Q: The target is an acyl carrier protein from Pseudomonas: MDKADISSRIKEIIANKVGVPEGDVSEKSRFIDDLGADSLDLVELMMAVEDEFETVITDDEAESIKTVGQAIDLIFTKAR

The starting antibody Fv, numbered sequentially along each chain, is: VH: QVQLQQSGAELVRPGTSVKVSCKASGYTSTGPQIQWIKQRPGQGLEWIGVINRVDGFSDYNANFKGKATLTADKSSSIVYMQLSSLTSDDSAVYFCARRSPEYGLALAYWGQGTTLTVSS VL: DVVMTQTPLSLPVSLGDQASISCSSSQSLLSSFRGNALHWYLQKPGQSPKLLIYKASNRVSGVPDRFSGSGSGTYFTLKISRVEAEDLGVYFCSQSLRQQATFGGGTKLEIK

In silico complex, binder last:
């Protein structure tokens, strides 16, 4: 699993949890402003990412993530 | 069934290095991270670090930077921990483990442990 | 680091007694995602730790109901209602609030 695989899997998770087509998700997409995520969506998204990668995301780390690219980079660092 | 099988006990001299292995088995496709934990005799448990067994990336407890090096064999499900510049303080049982999403990301799956004895 | 403090260090009991083990943390273990990120393990001599209780109060499948966990935030308790010989060993609490796990110092449950 390389960064491209991680990116694709995370984009799929995001699309499913937020309810948008996967093709509408880019690394520059902002969860709230661009994808319309609410606070419940963000919690469910972070839990799904933790489950998929068997890793721990802290509250501070989750709070700092505003874009899809930031989420990918966080998981890539933890998977890295 | 998830299993973590570790290499056997090691008896080594101070100042040398040792490499211990952990092989993950069972039907899992998405749980890449292997944790390493140290337990000195009669002492508590100390987290050493984590490695992604797929791409080899690792992260460490600051106390083990320079002591432990985690690596992964890309062609297998085996990860390694190398301990360098061994001293008597490194004598311990070393465990590999995995977190379980089913159990709230608790460390639910543990290897049998590898006993390291550093004898002068 | 999240410091875990466990008491008592040694807990001598007679079989059939109730046992109570406490664990405190240097910061709240209440996660926005998963609730209390506190887990309990039993390690028998020569064995690896085995998970008993996850998220403060949930028993792993197959763990007897005489084991119960409680608490929230910074203070947690593991109780064994009727100690059996198979319950003897060292108990550890651990946190999963952060990627780096930390563990309590252990409580040895042993026969008087």
């Amino acid at each position: 699993m390389d960064k491209a695989d991680i990116s694709s899997r995370i984009k799929e998770i995001i699309a499913n949890k937020v309810g948008v087509p996967e093709g509408d998700v880019s690394e520059k997409s902002r969860f709230i402003d661009d994808l319309g995520a609410d606070s419940l969506d963000l919690v469910e998204l972070m839990m799904a990412v933790e489950d998929e990668f068997e890793t721990v995301i802290t509250d501070d780390e989750a709070e700092s993530i505003k874009t899809v690219g930031q989420a990918i980079d966080l998981i890539f660092t933890k998977a890295r | 069934q998830v299993q973590l099988q570790q290499s056997g006990a090691e008896l080594v001299r101070p100042g040398t290095s040792v490499k211990v292995s952990c092989k993950a088995s069972g039907y899992t496709s998405t749980g890449p991270q292997i944790q390493w934990i140290k337990q000195r005799p009669g002492q508590g448990l100390e987290w050493i670090g984590v490695i992604n067994r797929v791409d080899g990336f690792s992260d460490y407890n600051a106390n083990f930077k320079g002591k432990a090096t985690l690596t992964a064999d890309k062609s297998s499900s085996i990860v390694y921990m190398q301990l360098s510049s061994l001293t008597s303080d490194d004598s311990a049982v070393y465990f590999c483990a995995r977190r379980s999403p089913e159990y709230g990301l608790a460390l639910a799956y543990w290897g049998q442990g590898t006993t390291l004895t550093v004898s002068s | 680091d999240v410091v875990m403090t466990q008491t008592p260090l040694s807990l001598p009991v007679s079989l059939g007694d109730q046992a109570s083990i406490s664990c405190s943390s240097s910061q709240s273990l209440l996660s926005s995602f998963r609730g209390n990120a506190l887990h309990w393990y039993l390690q028998k001599p020569g064995q690896s730790p085995k998970l008993l209780i996850y998220k403060a109060s949930n028993r792993v499948s197959g763990v007897p109901d005489r084991f119960s966990g409680s608490g929230s935030g910074t203070y947690f308790t593991l109780k064994i209602s009727r100690v059996e010989a198979e319950d003897l060993g060292v108990y550890f609490c651990s946190q999963s609030l952060r990627q780096q796990a930390t563990f309590g110092g252990g409580t040895k449950l042993e026969i008087k």

Every structure and binding outcome here is computed, not measured.

Q: What's the predicted binding verdict on light-chain Phe33Ser?

A: Unfavorable: weaker binding. In CDR-L1, Phe33 rests against target Val43, Met46, Met47 and Ala62. Small, polar serine probably cannot cover this hydrophobic patch, and the mutant has no reliable pose.

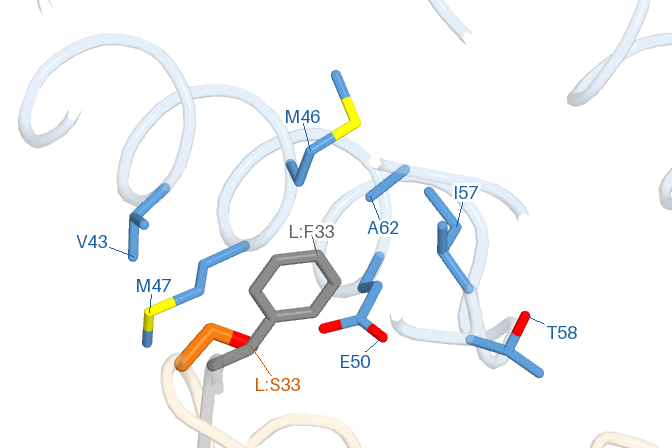
Light-chain Phe33Ser overlaid on the baseline pose near target Val43, Met46 and Met47, with the old side chain gray, the new orange and target residues blue. Each close-up shows one of several predicted models, with close polar atoms joined by dashes; the description keeps to bonds found in a majority of the models.

Q: Would heavy-chain Gly31Asp with Phe57Tyr be a step backward?

A: Yes, predicted binding worsens sharply. Gly31 in CDR-H1 grazes target Glu54, while Phe57 in CDR-H2 lies against target Ala79 and Arg80. Aspartate might repel Glu54, but the mutant's placement is uncertain and neither substitution is isolated.

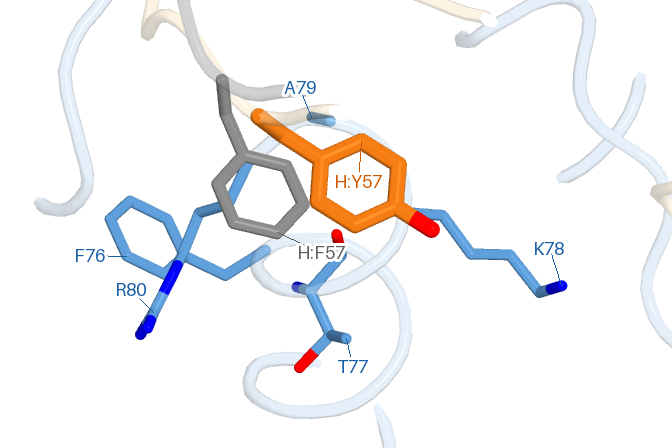
Heavy-chain Phe57Tyr overlaid near target Ala79 and Arg80.

Q: Light-chain Ser96Arg with Arg98Trp would impair recognition of the target. True?

A: True, severely so in the prediction. Both original CDR-L3 residues skim target Val56, and Arg98 also skims target Thr58. The bulkier replacements may crowd that loop, though no dependable pose emerges to show it.

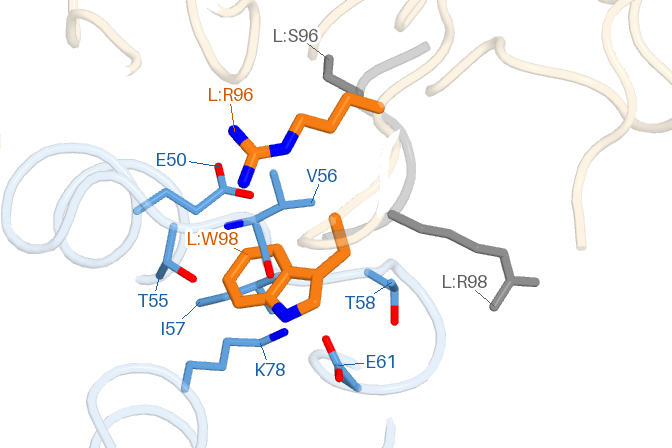
Light-chain Ser96Arg and Arg98Trp overlaid near target Val56 and Thr58.

Q: Is the heavy-chain Asn52Trp mutant a better binder than the baseline?

A: No, they're predicted to be on par. Asn52 in CDR-H2 hardly reaches target Ala79, whereas tryptophan packs against it and target Phe53. Heavy-chain Thr30 loses target Glu52, perhaps offsetting that gain. The starting design remains the baseline.

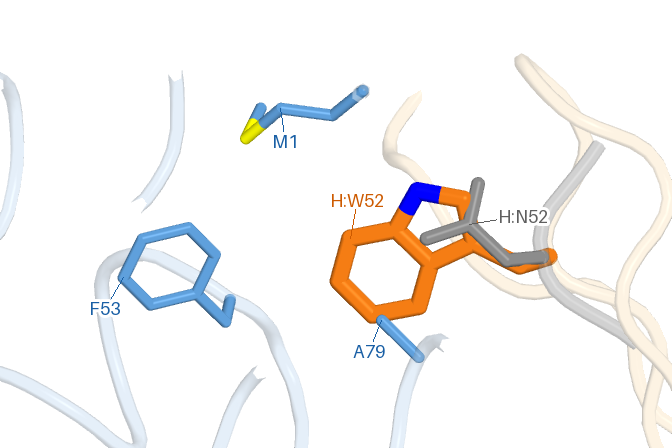
Heavy-chain Asn52Trp beside target Phe53 and Ala79.

Q: True or false: heavy-chain Ser58Arg with light-chain Arg34Phe makes a weaker binder.

A: True, it is predicted to be much weaker. Ser58 has no lasting target contact. Arg34 forms salt bridges with target Glu50 and Asp51, lies along target Met47 and hydrogen-bonds to its backbone. Phenylalanine cannot supply those polar interactions, the likelier reason the pair yields no trustworthy pose.

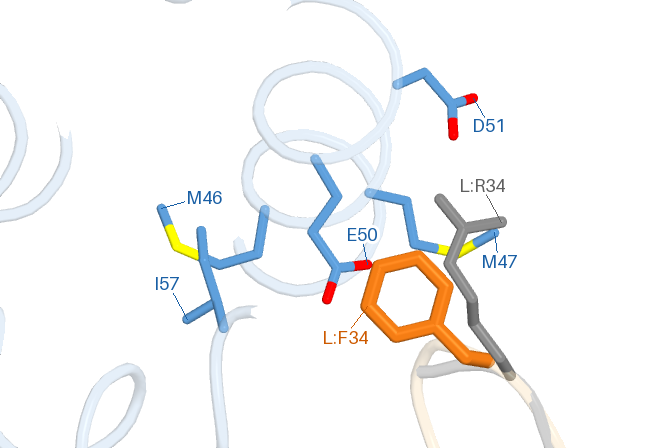
Light-chain Arg34Phe overlaid near target Met47, Glu50 and Asp51.

Q: What's the predicted verdict on heavy-chain Leu105Ile?

A: Unfavorable: far weaker binding. Leu105 in CDR-H3 nestles against target Glu50, Glu54 and Val56. Isoleucine is the same size but branches closer to the backbone, so shape may matter here, although the mutant's pose is too uncertain to tell.

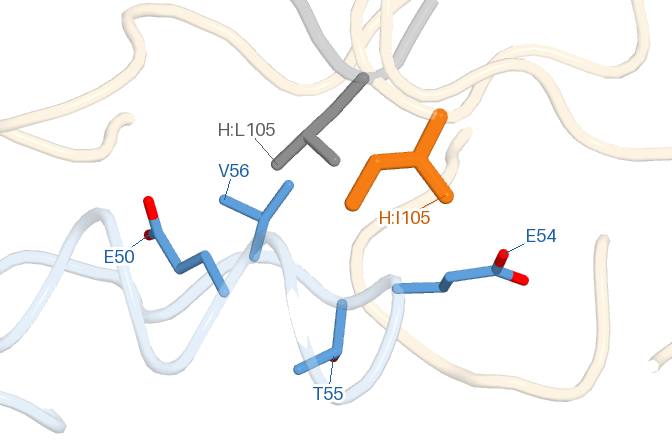
Heavy-chain Leu105Ile near target Glu50, Glu54 and Val56.

Q: Would heavy-chain Gln33Arg with light-chain Phe33Leu be a step backward?

A: No, a large predicted step forward, and this becomes the baseline. Arginine keeps glutamine's hydrogen bond to the target Lys78 backbone, adds bonds to target Thr55 and the Arg80 backbone, and packs on Thr55. Leucine holds target Val43 and Met46, exchanging Met47 and Ala62 for Ile57. Elsewhere, heavy-chain Asn52 gains target Arg80, while heavy-chain Thr30 and Phe57 lose target Glu52 and Ala79, respectively. Arginine's reach plausibly helps, but the substitutions share the credit.

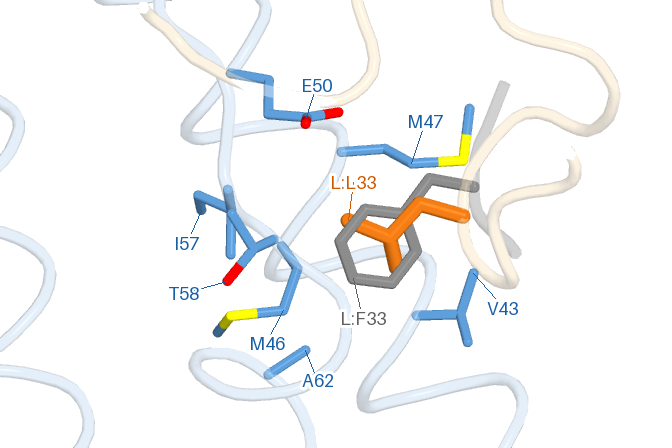
Light-chain Phe33Leu among target Val43, Met46 and Ile57.

Q: Heavy-chain Thr28Ser with light-chain Leu33Tyr would impair recognition. True?

A: True, predicted recognition suffers badly. Neither residue at heavy-chain 28 steadily touches the target. Tyrosine keeps target Val43, swaps Met46 for Met47, and hydrogen-bonds to Glu50 and the Ile57 backbone. Those bonds may not repay burying a hydroxyl and giving up leucine's fit.

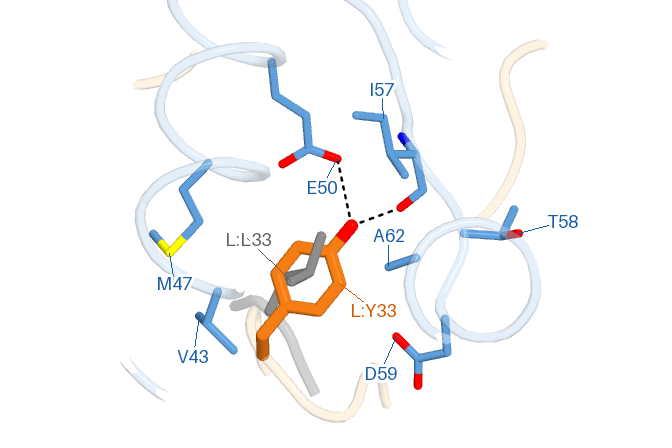
Light-chain Leu33Tyr near target Val43, Met47, Glu50 and Ile57.

Q: Is the light-chain Gln99Glu mutant a better binder than the baseline?

A: Yes, it's predicted to be better, and it becomes the baseline. This CDR-L3 position keeps its hydrogen bond to target Thr55 and adds one to the target Val56 backbone. A carboxylate readily accepts a bond from a backbone NH, which may explain its success on an acidic target.

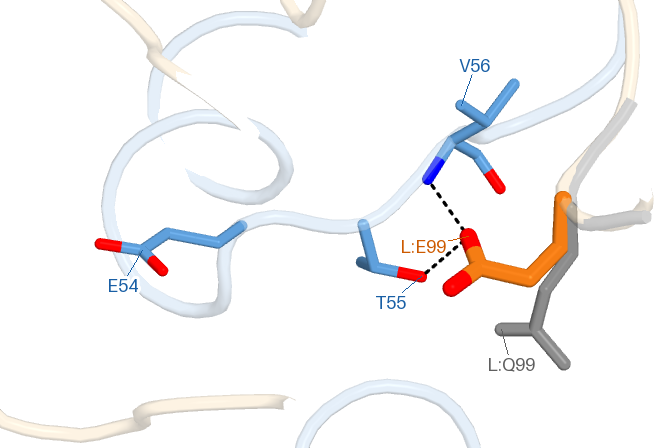
Light-chain Gln99Glu beside target Thr55 and Val56.

Q: True or false: light-chain Leu33Lys makes a weaker binder.

A: True, much weaker by prediction, with no settled pose. Leucine sits against target Val43, Met46 and Ile57, and burying lysine's charge among them is probably costly.

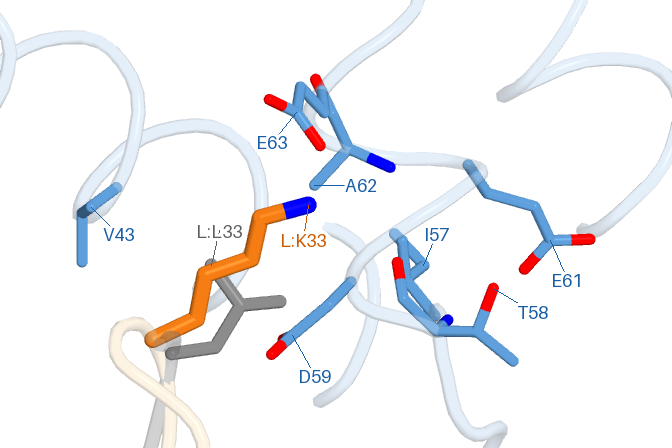
Light-chain Leu33Lys overlaid near target Val43 and Ile57.

Q: What's the predicted verdict on heavy-chain Asn52Asp with Phe57Leu?

A: Unfavorable: much weaker binding. Asn52 hydrogen-bonds to the target Ala79 backbone and leans on target Arg80, while aspartate holds neither, perhaps because it cannot donate that bond. Leucine keeps phenylalanine's Arg80 contact and adds Ala79, but the whole pose shifts, blurring the cause.

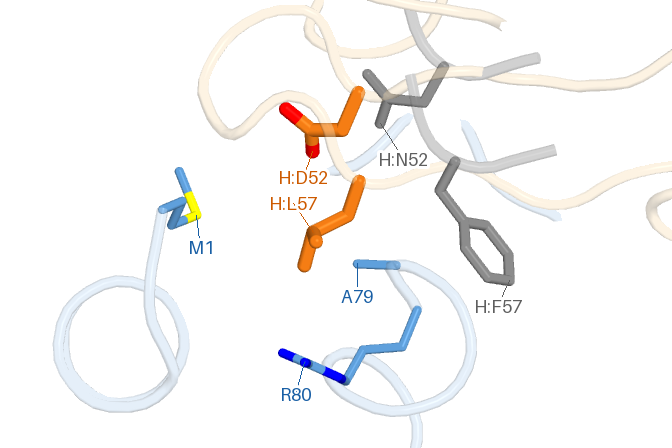
Heavy-chain Asn52Asp and Phe57Leu near target Ala79 and Arg80.

Q: Would light-chain Ser31Arg with Glu99Gly be a step backward?

A: Yes, predicted binding falls steeply, and the pose becomes unreliable. Ser31 only brushes target Asp59. Glycine has no side chain to replace Glu99's bonds to target Thr55 and Val56, a plausible cause, though arginine may contribute.

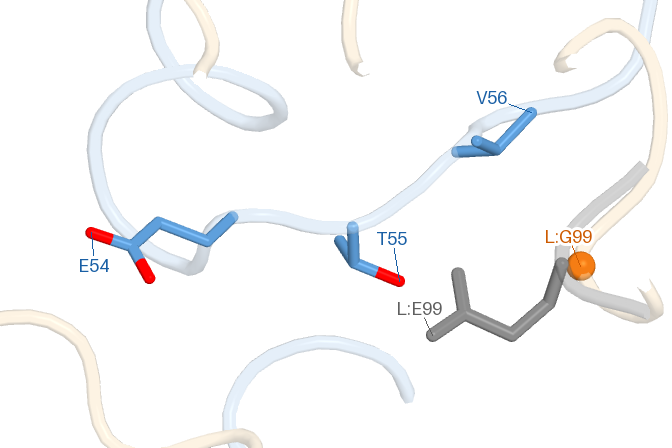
Light-chain Glu99Gly overlaid near target Thr55 and Val56.

Q: Light-chain Ser32Leu with Arg98Gln would impair recognition. True?

A: Not true; predicted recognition improves, giving a new baseline. Leucine gives up serine's side-chain hydrogen bond to target Asp59, keeps the backbone one, and packs against target Asp59 and Glu63. Gln98, like arginine, just skims target Val56 and Thr58. Light-chain Leu33 and Glu99 gain packing on target Glu50 and Thr55, respectively. Closer packing may explain the gain, but neither substitution is tested alone.

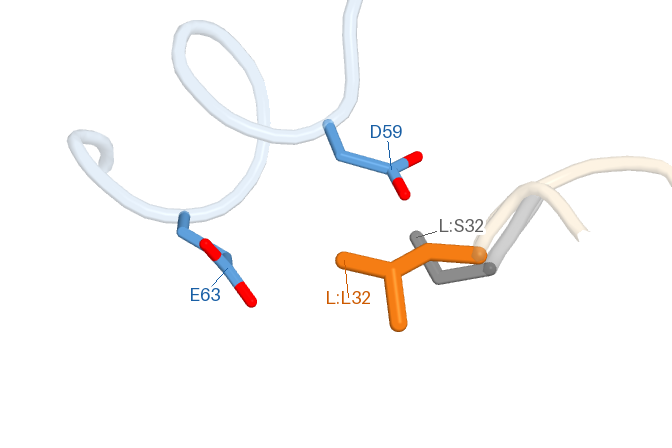
Light-chain Ser32Leu beside target Asp59 and Glu63.

Q: Is heavy-chain Gly31Tyr with Leu105His a better binder than the baseline?

A: No, it's predicted to be poorer. Tyrosine packs on target Phe53, where glycine only grazed Glu54. Histidine keeps target Glu50 and bonds to Asp51 but loses Val56. Leucine's hydrophobic fit may be worth more than these additions.

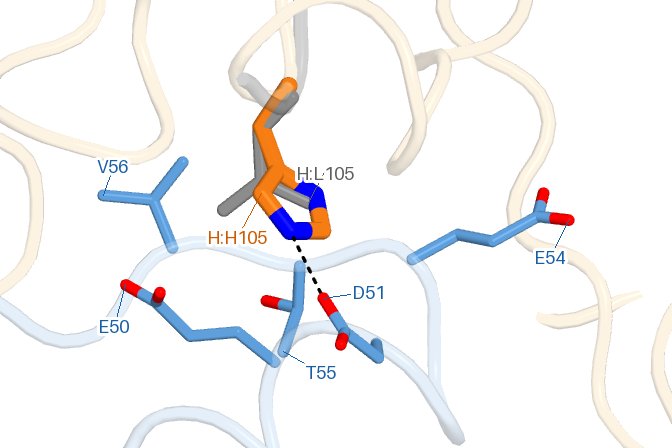
Heavy-chain Leu105His near target Glu50, Asp51 and Val56.

Q: True or false: heavy-chain Gly31Met with Asn52Arg makes a weaker binder.

A: True, the predicted loss is large. Methionine reaches target Met1 and Phe53, and heavy-chain Thr30 and Arg33 gain bonds along target Glu52 to Glu54. But Arg52 merely rests on target Ala79, without asparagine's bonds to the Ala79 and Arg80 backbone. Heavy-chain Arg33 and Asp55 also lose target Arg80, and heavy-chain Pro101 loses target Glu54. Releasing the target's C-terminus probably outweighs the gains.

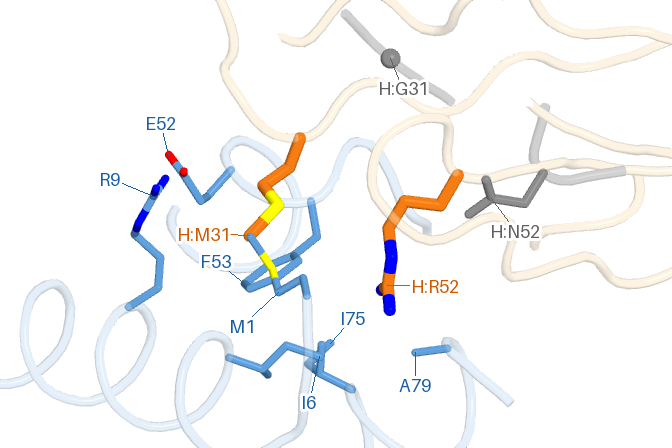
Heavy-chain Gly31Met and Asn52Arg near target Met1, Phe53 and Ala79.

Q: What's the predicted verdict on light-chain Arg34Tyr with Gln98Arg?

A: Unfavorable: far weaker binding, without a credible pose. Position 98 is peripheral and carried arginine in earlier baselines, so suspicion falls on losing Arg34's salt bridges to target Glu50 and Asp51.

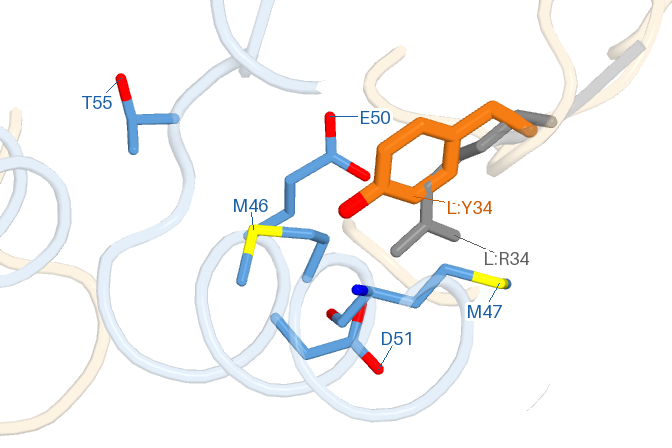
Light-chain Arg34Tyr overlaid near target Glu50 and Asp51.

Q: Would heavy-chain Phe57Leu alone be a step backward?

A: Yes, predicted binding worsens. The side chain leaves target Arg80 for Phe76 and Ala79. Heavy-chain Asp55 gains target Met1, but heavy-chain Arg33 loses its bonds to target Thr55 and Arg80, and heavy-chain Asn52 its bond to target Ala79. A flat ring against Arg80 may steady this network.

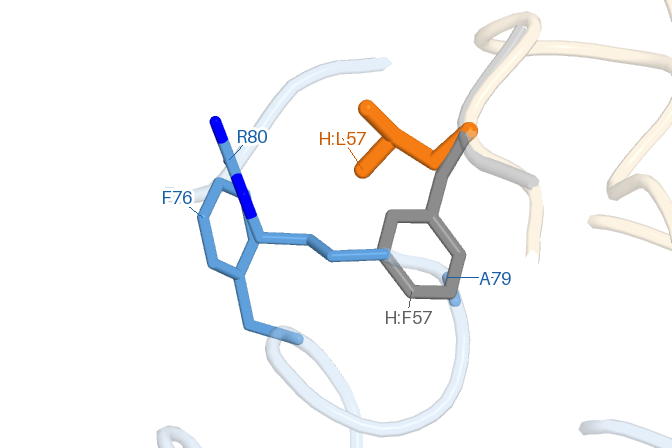
Heavy-chain Phe57Leu near target Phe76, Ala79 and Arg80, with the earlier binder overlaid on the new pose.

Q: Heavy-chain Phe57Tyr with light-chain Leu33Ile would impair recognition. True?

A: Not true; predicted recognition holds steady, and the baseline stays. Tyrosine preserves the ring against target Arg80. Isoleucine keeps target Met46, Glu50 and Ile57, trading Val43 for Met47. Both appear tolerated, hinting that Gly31Asp caused the earlier heavy-chain loss with Phe57Tyr, albeit in a different background.

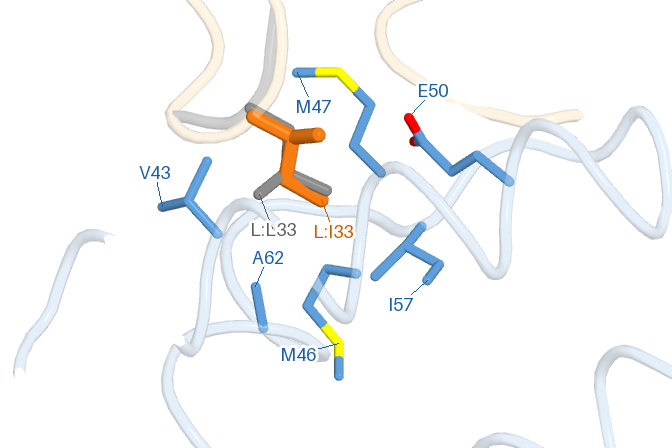
Light-chain Leu33Ile among target Met46, Met47, Glu50 and Ile57.

Q: Which design is best overall?

A: The one carrying heavy-chain Gln33Arg and light-chain Ser32Leu, Phe33Leu, Arg98Gln and Gln99Glu. It is predicted to bind far better than the start, with a confidently modelled interface: VH: QVQLQQSGAELVRPGTSVKVSCKASGYTSTGPRIQWIKQRPGQGLEWIGVINRVDGFSDYNANFKGKATLTADKSSSIVYMQLSSLTSDDSAVYFCARRSPEYGLALAYWGQGTTLTVSS VL: DVVMTQTPLSLPVSLGDQASISCSSSQSLLSLLRGNALHWYLQKPGQSPKLLIYKASNRVSGVPDRFSGSGSGTYFTLKISRVEAEDLGVYFCSQSLQEQATFGGGTKLEIK

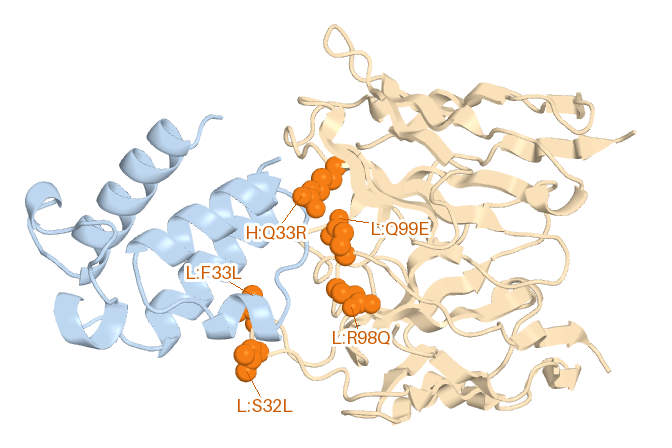
The final complex, target pale blue and binder pale orange, with substituted side chains as orange spheres.

Q: What does this target want from a binder?

A: The predictions favor arginines facing its acidic residues: light-chain Arg34 at target Glu50 and Asp51, and heavy-chain Arg98 at target Glu54. They favor leucine or isoleucine at light-chain 33 on the hydrophobic patch around target Met46, and leucine at heavy-chain 105 against target Val56. Light-chain Glu99 bonds to target Thr55 and Val56, while light-chain Leu32 covers target Asp59 and Glu63. The target's C-terminus suits hydrogen-bond donors, heavy-chain Arg33 and Asn52, beside an aromatic ring at heavy-chain 57.

They disfavor polar or charged side chains at light-chain 33, isoleucine at heavy-chain 105 and leucine at heavy-chain 57. On evidence from paired substitutions only, they also disfavor replacing light-chain Arg34 or heavy-chain Gly31, and charging heavy-chain 52. New contacts tend not to pay when they displace these anchors.